# Designing an antibody Fv against a DUF7344 protein

The target is a DUF7344 domain-containing protein from Haloferacales.

Target sequence: MEQQTNSVTTSTALELLKNPCRKALLQQLILVEQQPVHLDHLIGLLPDGNSPEAQAQLKTELHHIHLPKLADADVIAYNQTDETISYRSTRKIEKLIDFIDTSL

Starting Fv, numbered sequentially along each chain: VH: EVQLVESGGGLVQPGGSLRLSCAASGFTENRPLFHWVRQAPGKGLEWVGLILRQYFIIIYDPKFQDRATISADNSKNTAYLQMNSLRAEDTAVYYCARAYRRPLDYWGQGTLVTVSS VL: DIQMTQSPSSLSASVGDRVTITCRASRDNSYLLNWYQQKPGKAPKVLIYYASRLDEGVPSRFSGSGSGTDYTLTISSLQPEDFATYYCLQLLYRFFTFGQGTKVEIK

Predicted starting complex, target first:
Amino acid sequence: MEQQTNSVTTSTALELLKNPCRKALLQQLILVEQQPVHLDHLIGLLPDGNSPEAQAQLKTELHHIHLPKLADADVIAYNQTDETISYRSTRKIEKLIDFIDTSL
Amino acid sequence: EVQLVESGGGLVQPGGSLRLSCAASGFTENRPLFHWVRQAPGKGLEWVGLILRQYFIIIYDPKFQDRATISADNSKNTAYLQMNSLRAEDTAVYYCARAYRRPLDYWGQGTLVTVSS
Amino acid sequence: DIQMTQSPSSLSASVGDRVTITCRASRDNSYLLNWYQQKPGKAPKVLIYYASRLDEGVPSRFSGSGSGTDYTLTISSLQPEDFATYYCLQLLYRFFTFGQGTKVEIK
């Protein structure tokens, strides 16, 4: 039984998950095996990504705000040049997402 | 080139148990995510649960939670479904599926479990 | 406690017809919905992932749309090989739920 460990504090995990876009992005990355995933693939799956204009704005926010926050916490690996994202297994994040989805 | 093969089906008496296997081959990743789905004859698809071995996440549909166990063998790229206290309505083809590029994009051909006296 | 209501349960159509199948979720999905085709005696095959994206090799006569709670699969010009049962699947984390299916039969 191998566990992926991550030292994310509870406070940091809650800060990451309070934003619906970051939560949805992580849920999408958890649901598939193959990584890395290209940013353009994820954009249409996120809240408010239902038009070309909204997708362009969402991409800008992901690139400048959300992906750096997730990468700084070591929850994802973000390659800015390739625009690819890999999820780094974080048991605390997964438990919190599960709690939010089942209890709130 | 990629394959999922279910096995362990057959005839079971009411109150008995099933233990199914899903052997995967040809996948090039190390984060297997197995789903179990069943389909009673002439009926629709019913999601049973999933296991994500790398993260040790196991999730069930609540209707199966108290009598189903999903597990995996890390060394064999194989997932298992155990169900106890079987009833006639558990008669179904049991499929395993993977979420390789997309959720449930690869499916096995299924194994039939018949619950009958 | 999430429900997926698929309509119609069955339909009869002729080759060349435009066919529309709907799936309604009891809560907001945020595009997290796939469509599957199943032929008798076969495993399901994914057609549409994430509401609107065609899987590789799926003919362009298939399309998906919708957001929130209401989703649609459309076959613009039905072909003989499209007579099958179609299922939607909700992909919310922890809440994977199939619709009950729509059988498309030849008229």

All structures and changes in binding described here are computed by a model, not measured.

## The target's Glu33 loop and nearby helices

Design 1 combines VH Arg98Asn with VL Tyr93Phe and is expected to be a much weaker binder than the starting Fv. VH Arg98 forms a salt bridge with target Glu33, which neutral asparagine cannot reproduce. VL Tyr93 lies against target Gln27, Ile30, Ile97 and Asp98, and phenylalanine removes only its hydroxyl. The lost charge is the more obvious suspect, but the mutant has no reliable pose in which to check.

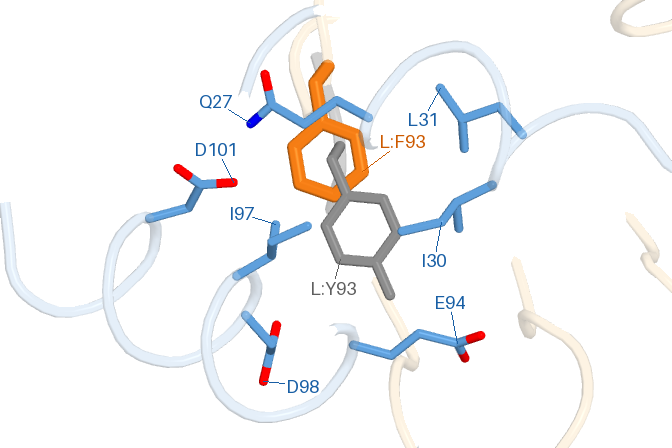
VL Tyr93Phe near target Gln27, Ile30, Ile97 and Asp98, with the old side chain gray, the new one orange and target residues blue. Only one of the repeated predictions is pictured each time, with dashes for its possible hydrogen bonds; a bond that most other predictions lack is treated as absent in the text.

With VH Tyr55Met and VL Tyr93Leu, design 2 has reduced predicted binding. VH Tyr55 hydrogen-bonds to target Ser89 and rests against Glu94; methionine offers neither its ring nor its hydroxyl. Both tyrosines go at once and the new arrangement is uncertain, so their contributions cannot be separated.

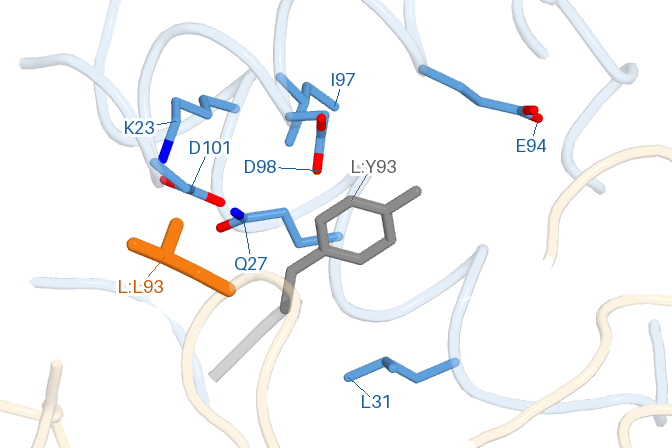
VL Tyr93Leu, laid onto the earlier pose, near target Gln27, Ile97 and Asp98.

The pairing of VH Glu29Tyr and VL Tyr31Gln in design 3 is predicted to be very harmful. VH Glu29 sits against target Glu33, where a bulky ring may not fit, while VL Tyr31 gives up the aromatic surface it presents to target Asn50. Without a dependable model of the complex, either explanation remains possible.

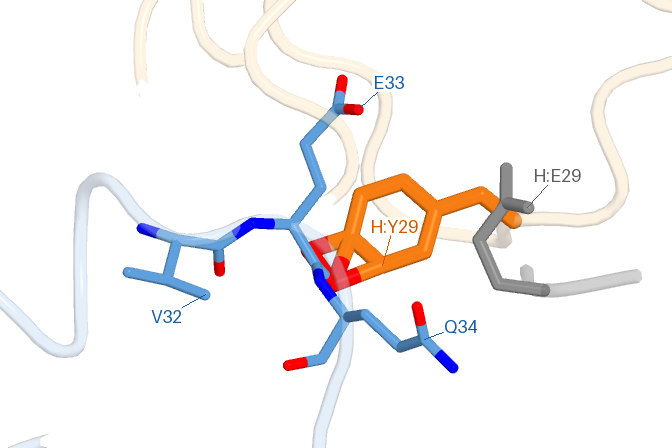
VH Glu29Tyr beside target Val32, Glu33 and Gln34.

Design 4 carries VH Arg31Lys alone, and predicted binding is reduced. The arginine donates a hydrogen bond to the backbone of target Val32 and leans on Gln35. The lysine variant cannot be placed with confidence. Because the charge is preserved, the result suggests that arginine's reach and flat, hydrogen-bonding guanidinium group matter here.

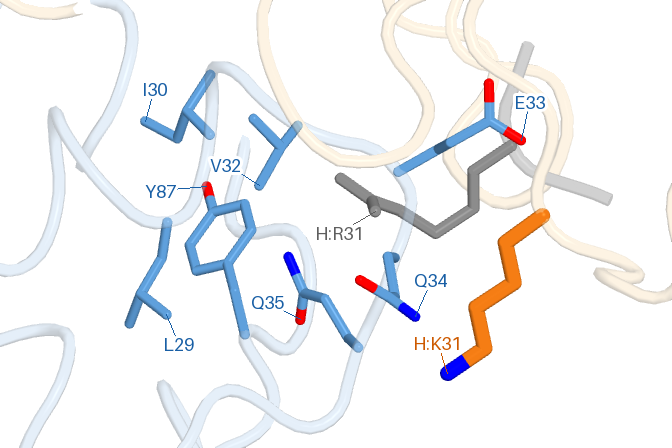
VH Arg31Lys near target Ile30, Val32 and Gln35.

Design 5 introduces VH Glu29Ser and VH Asn30Thr and is expected to be a stronger binder. Serine keeps the contact with target Glu33 and adds a hydrogen bond, plausibly replacing repulsion between like charges with a favorable interaction. VH residue 30 has no persistent target contact before or after, though an indirect effect is possible. Both mutations are carried forward in the best design so far.

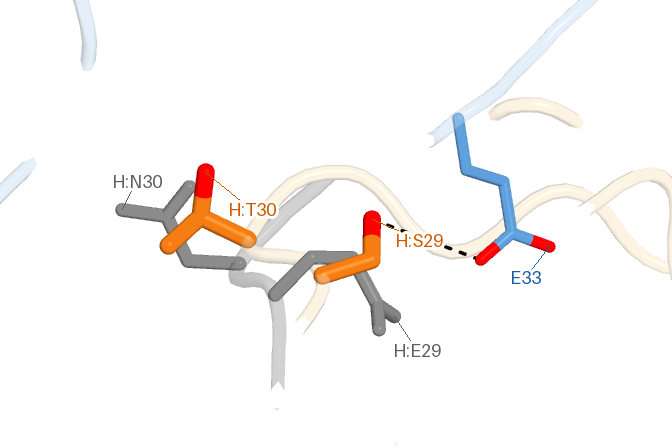
VH Glu29Ser and VH Asn30Thr with target Glu33.

## CDR-H3 and its neighbors

In design 6, VH Leu52Ser and VH Tyr100Arg leave predicted binding greatly reduced. VH Tyr100 lies over target Glu33 and Gln34 and pairs its backbone with theirs, whereas VH Leu52 only grazes target Ile30. No convincing pose emerges. Arginine may be a poor substitute for the ring, or serine may leave a gap within the Fv.

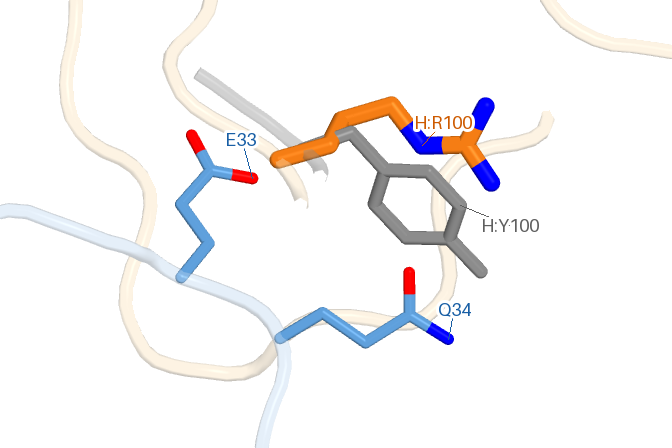
VH Tyr100Arg beside target Glu33 and Gln34.

Design 7, with VH Ala99Asn and VL Tyr31His, is expected to be a far weaker binder. The backbone of VH Ala99 hydrogen-bonds to that of target Glu33, a close approach that a larger side chain could disturb. Histidine might also fail to match the hydrogen bond and packing of VL Tyr31 with target Asn50. The mutant's own contacts are unresolved.

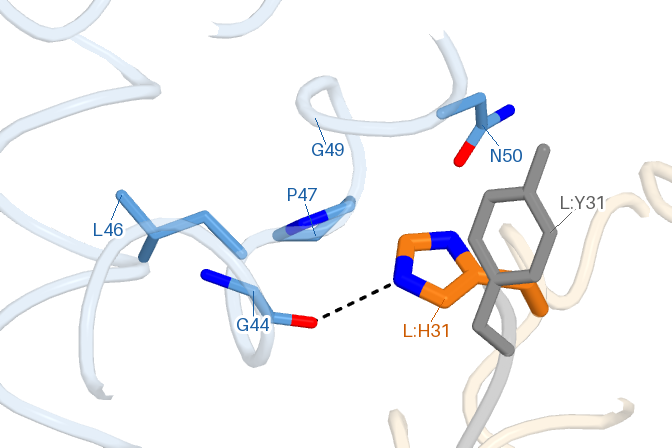
VL Tyr31His near target Pro47 and Asn50.

Design 8 pairs VH Ala99Asn with VH Leu52Val, and the combination is predicted to be very harmful. Again there is no trustworthy pose. Valine is a modest change at a residue that hardly reaches target Ile30, so suspicion falls on the asparagine shared with design 7, although it is never tested alone.

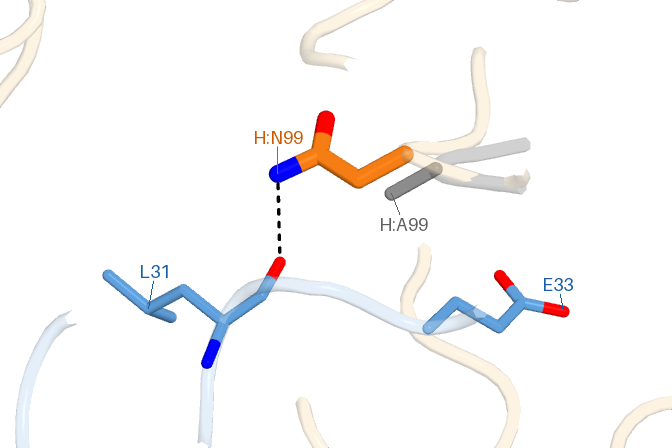
VH Ala99Asn near target Leu31 and Glu33.

## The target's C-terminal helix and central loop

For design 9, which carries VH Ile57Glu and VL Phe95Arg, predicted binding is improved. VL Phe95 merely brushes target Asp101, but arginine forms a salt bridge with Asp98 and contacts Thr102, suiting this acidic helix. VH residue 57 trades a marginal contact with target Ile30 for one with Arg91.

The pose also shifts. VH Arg31 gains target Tyr87 and a salt bridge to Glu94, and VH Gln54 reaches target Gln3. Meanwhile VH Leu33, VH Tyr55 and VL Tyr31 lose their packing against target Leu31, Tyr87 and Asn50, respectively. Better charge matching may explain the gain, but neither mutation can claim it alone. This becomes the best design so far.

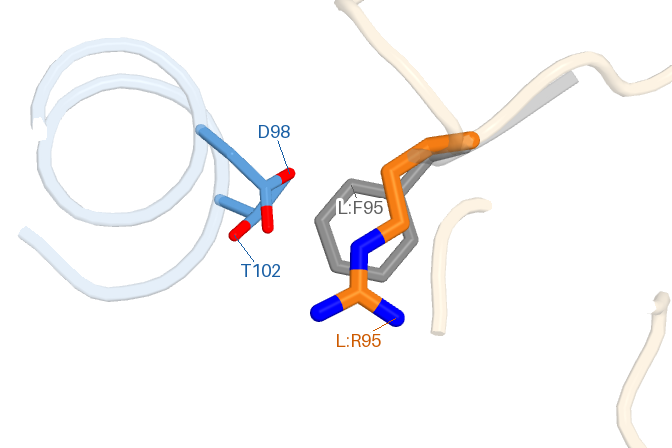
VL Phe95Arg with target Asp98 and Thr102, the old binder laid onto the new pose.

Design 10 tests VH Arg101Asn, and predicted binding is essentially unchanged. Arginine rests on target Gln34, while the shorter asparagine only skims Val32 and Gln34. Elsewhere, VL Tyr31 gains a hydrogen bond to the backbone of target Leu45, and VH Gln54 leaves target Gln3. The long, charged side chain seems dispensable, but the mutation brings no advantage and is not kept.

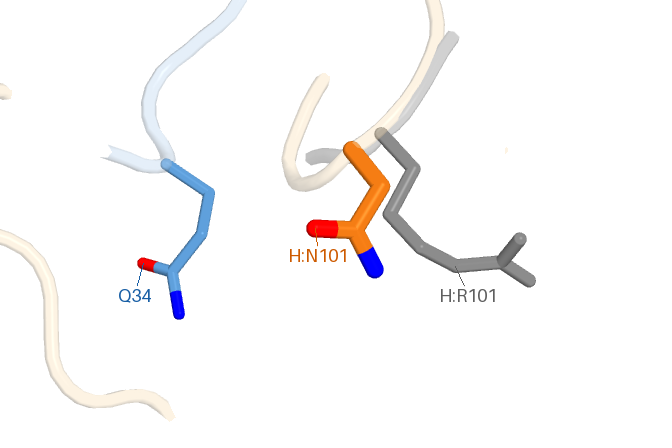
VH Arg101Asn beside target Gln34.

VH Arg98Gly and VL Tyr50Asp give design 11, which is expected to be a much weaker binder. Glycine cannot form the salt bridge to target Glu33. VL Tyr50 hydrogen-bonds to target Gln28 and covers Leu31 and Leu45, a greasy patch ill suited to aspartate. Either loss could be decisive, and the mutant's position on the target is uncertain.

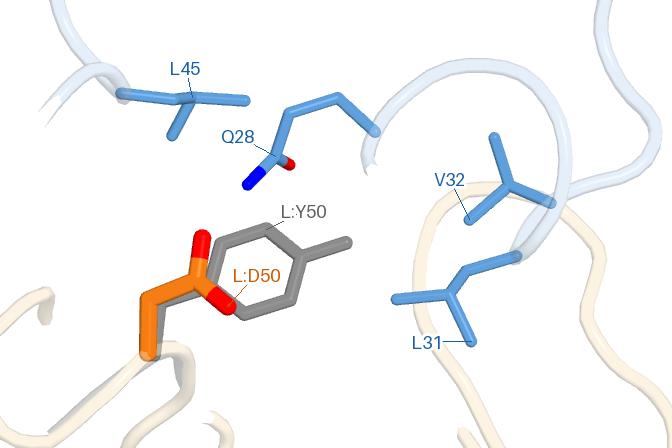
VL Tyr50Asp, laid onto the earlier pose, near target Gln28, Leu31 and Leu45.

The single mutation in design 12, VL Arg94Gly, is predicted to be very harmful. The arginine's salt bridge with target Glu94 disappears, leaving glycine in only faint contact with Asp98 and Thr102. VH Gln54 also loses target Gln3, but that is tolerated in design 10. The likelier causes are the missing positive side chain and added flexibility in CDR-L3.

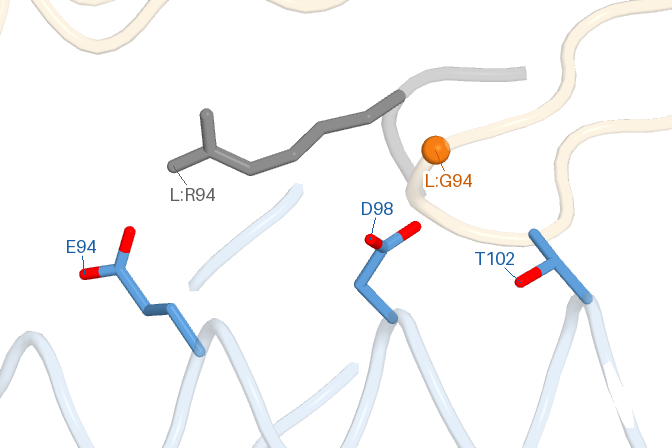
VL Arg94Gly near target Glu94, Asp98 and Thr102.

## CDR-H1 and CDR-H3

Design 13 combines VH Leu33Arg with VH Tyr100Phe and is expected to be a stronger binder. VH Arg33 keeps the leucine's main-chain hydrogen bond to target Glu33, adding a hydrogen bond to the Ile30 backbone and a salt bridge with Glu94. VH Phe100 reproduces the tyrosine's contacts with target Glu33 and Gln34, so the hydroxyl appears unnecessary.

Elsewhere, VH Arg98 loses its packing on target Glu33, and VL Tyr93 gives up target Ile30 and a hydrogen bond to Glu94 while gaining Thr102. The new arginine is the plausible source of the gain, though it is not isolated. Both mutations join the best design so far.

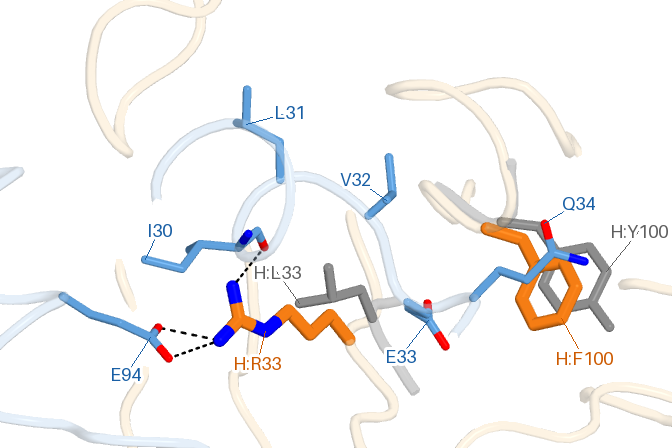
VH Leu33Arg and VH Tyr100Phe with target Ile30, Glu33, Gln34 and Glu94.

Predicted binding is sharply reduced in design 14, which carries VH Ala99Glu and VH Pro103Gly. Glutamate brings bulk and negative charge to the position whose backbone pairs with target Glu33. Glycine removes the proline ring resting on target Val32 and may loosen CDR-H3. Both explanations are tentative, as no reliable pose is found.

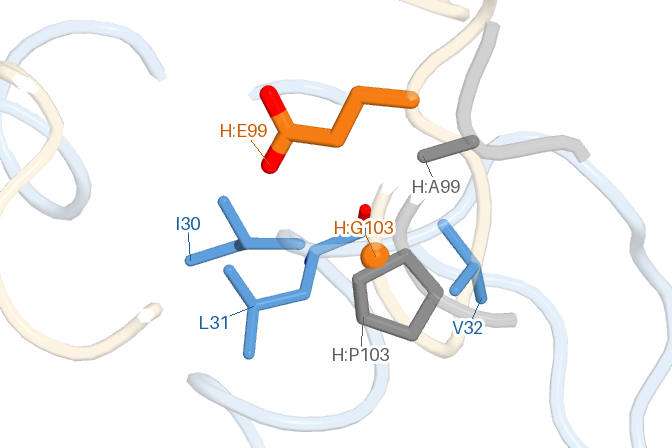
VH Ala99Glu and VH Pro103Gly, laid onto the earlier pose, near target Ile30, Leu31 and Val32.

Design 15, with VH Arg31Ile and VH Pro32Ile, is expected to be a weaker binder. By now VH Arg31 hydrogen-bonds to target Ser89 and the backbones of Ile30 and Val32, and forms a salt bridge with Glu94. Isoleucine offers only packing against target Gln35 and Tyr87. VH residue 32 scarcely contacts target Glu33 in either form. VH Arg98 regains its packing on target Glu33, while VH Gln54 loses a hydrogen bond to target Ser89. Read alongside design 4, this points to the arginine's polar network, although losing proline may contribute.

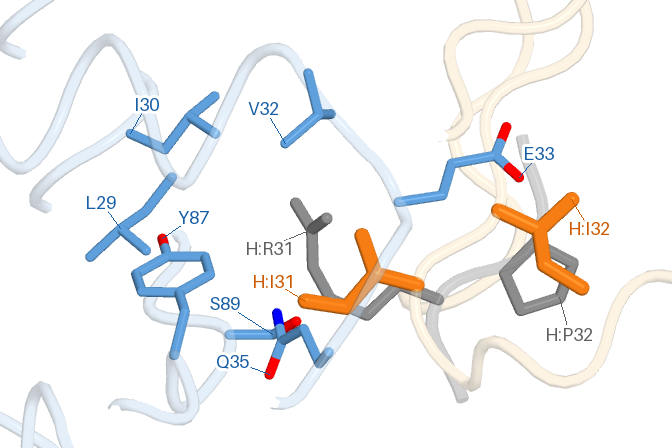
VH Arg31Ile and VH Pro32Ile near target Ile30, Val32, Glu33, Gln35 and Tyr87.

## The VL loops and the target's helices

In design 16, VL Tyr93Val is predicted to be helpful. At this stage the tyrosine packs only against target Thr102, whereas valine nestles among Gln27, Ile30, Glu94, Ile97 and Asp98. VH Thr30 also pairs its backbone with that of target Gln3, and VH Gln54 meets target Thr5. A compact, branched side chain apparently lets the Fv seat better between the helices. Phenylalanine and leucine are larger, but their earlier results are confounded by accompanying mutations. Valine is carried forward.

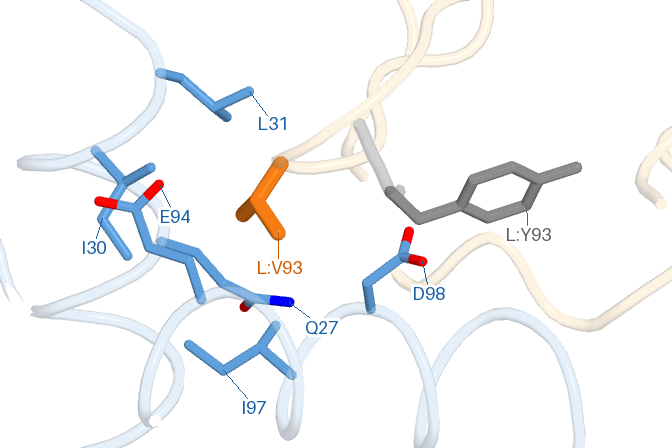
VL Tyr93Val among target Gln27, Ile30, Glu94, Ile97 and Asp98, the old binder laid onto the new pose.

Design 17 combines VH Arg101Gln and VL Arg27Met, a pair predicted to be harmless but of no benefit. Glutamine preserves the contact with target Gln34. Methionine still touches target Thr102 but loses Ser103 and the arginine's hydrogen bonds to the backbones of Asp101, Thr102 and Leu104. VH Thr30 gains a contact with target Glu2. Those bonds at the chain's end may be worth little, or their loss may be offset. Neither mutation is kept.

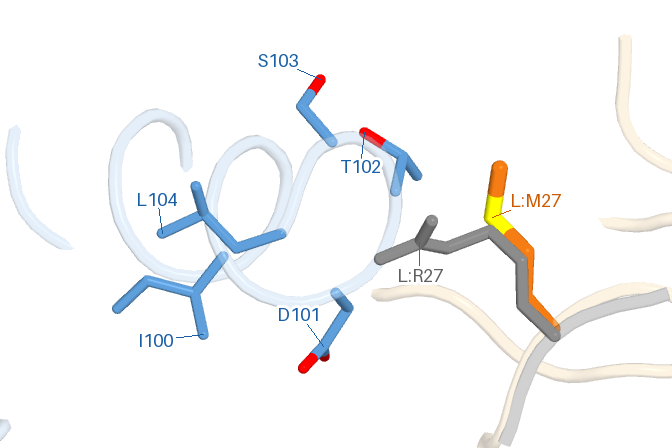
VL Arg27Met near target Asp101, Thr102, Ser103 and Leu104.

## The whole interface

Design 16 is the best overall. It has a confidently modelled interface and is expected to be a much stronger binder than the starting Fv. It carries VH Glu29Ser, Asn30Thr, Leu33Arg, Ile57Glu and Tyr100Phe, with VL Tyr93Val and Phe95Arg.

Final Fv: VH: EVQLVESGGGLVQPGGSLRLSCAASGFTSTRPRFHWVRQAPGKGLEWVGLILRQYFEIIYDPKFQDRATISADNSKNTAYLQMNSLRAEDTAVYYCARAFRRPLDYWGQGTLVTVSS VL: DIQMTQSPSSLSASVGDRVTITCRASRDNSYLLNWYQQKPGKAPKVLIYYASRLDEGVPSRFSGSGSGTDYTLTISSLQPEDFATYYCLQLLVRRFTFGQGTKVEIK

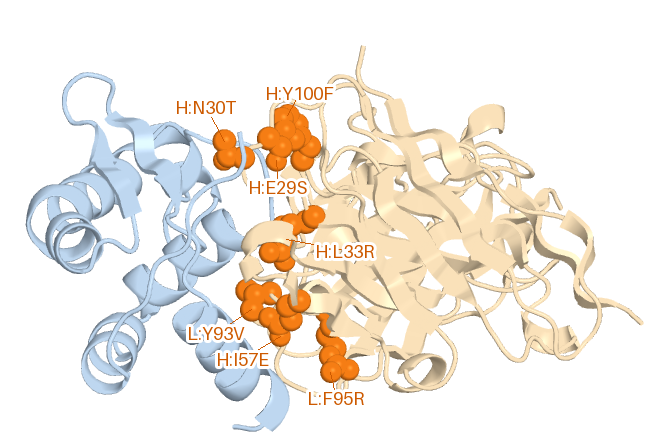
The final complex, with the target pale blue, the binder pale orange and side chains that differ from the start shown as orange spheres.

Around the target's Glu33 loop, the predictions favor a small hydrogen-bonding residue at VH 29 and arginine at VH 31, where even lysine falls short. They also favor retaining VH Arg98, Ala99 and Pro103 and an aromatic ring at VH 100, although these positions are changed only alongside others. VH 101 tolerates neutral amides.

Along the target's C-terminal helix, they favor complementary charges: VH Arg33 against target Glu94, VH Glu57 against target Arg91, and VL Arg94 near target Asp98. VL Arg95 arrives with an improvement, but its salt bridge does not persist in the final model. Packing comes from compact valine at VL 93, between target Ile30 and Ile97, and from tyrosines at VL 31, VL 50 and VH 55.

The predictions argue most directly against shortening VH Arg31 or stripping the side chain from VL Arg94. More tentatively, they disfavor acidic or bulky residues at VH 29 and VH 99, and negative charge against target Leu31 and Leu45.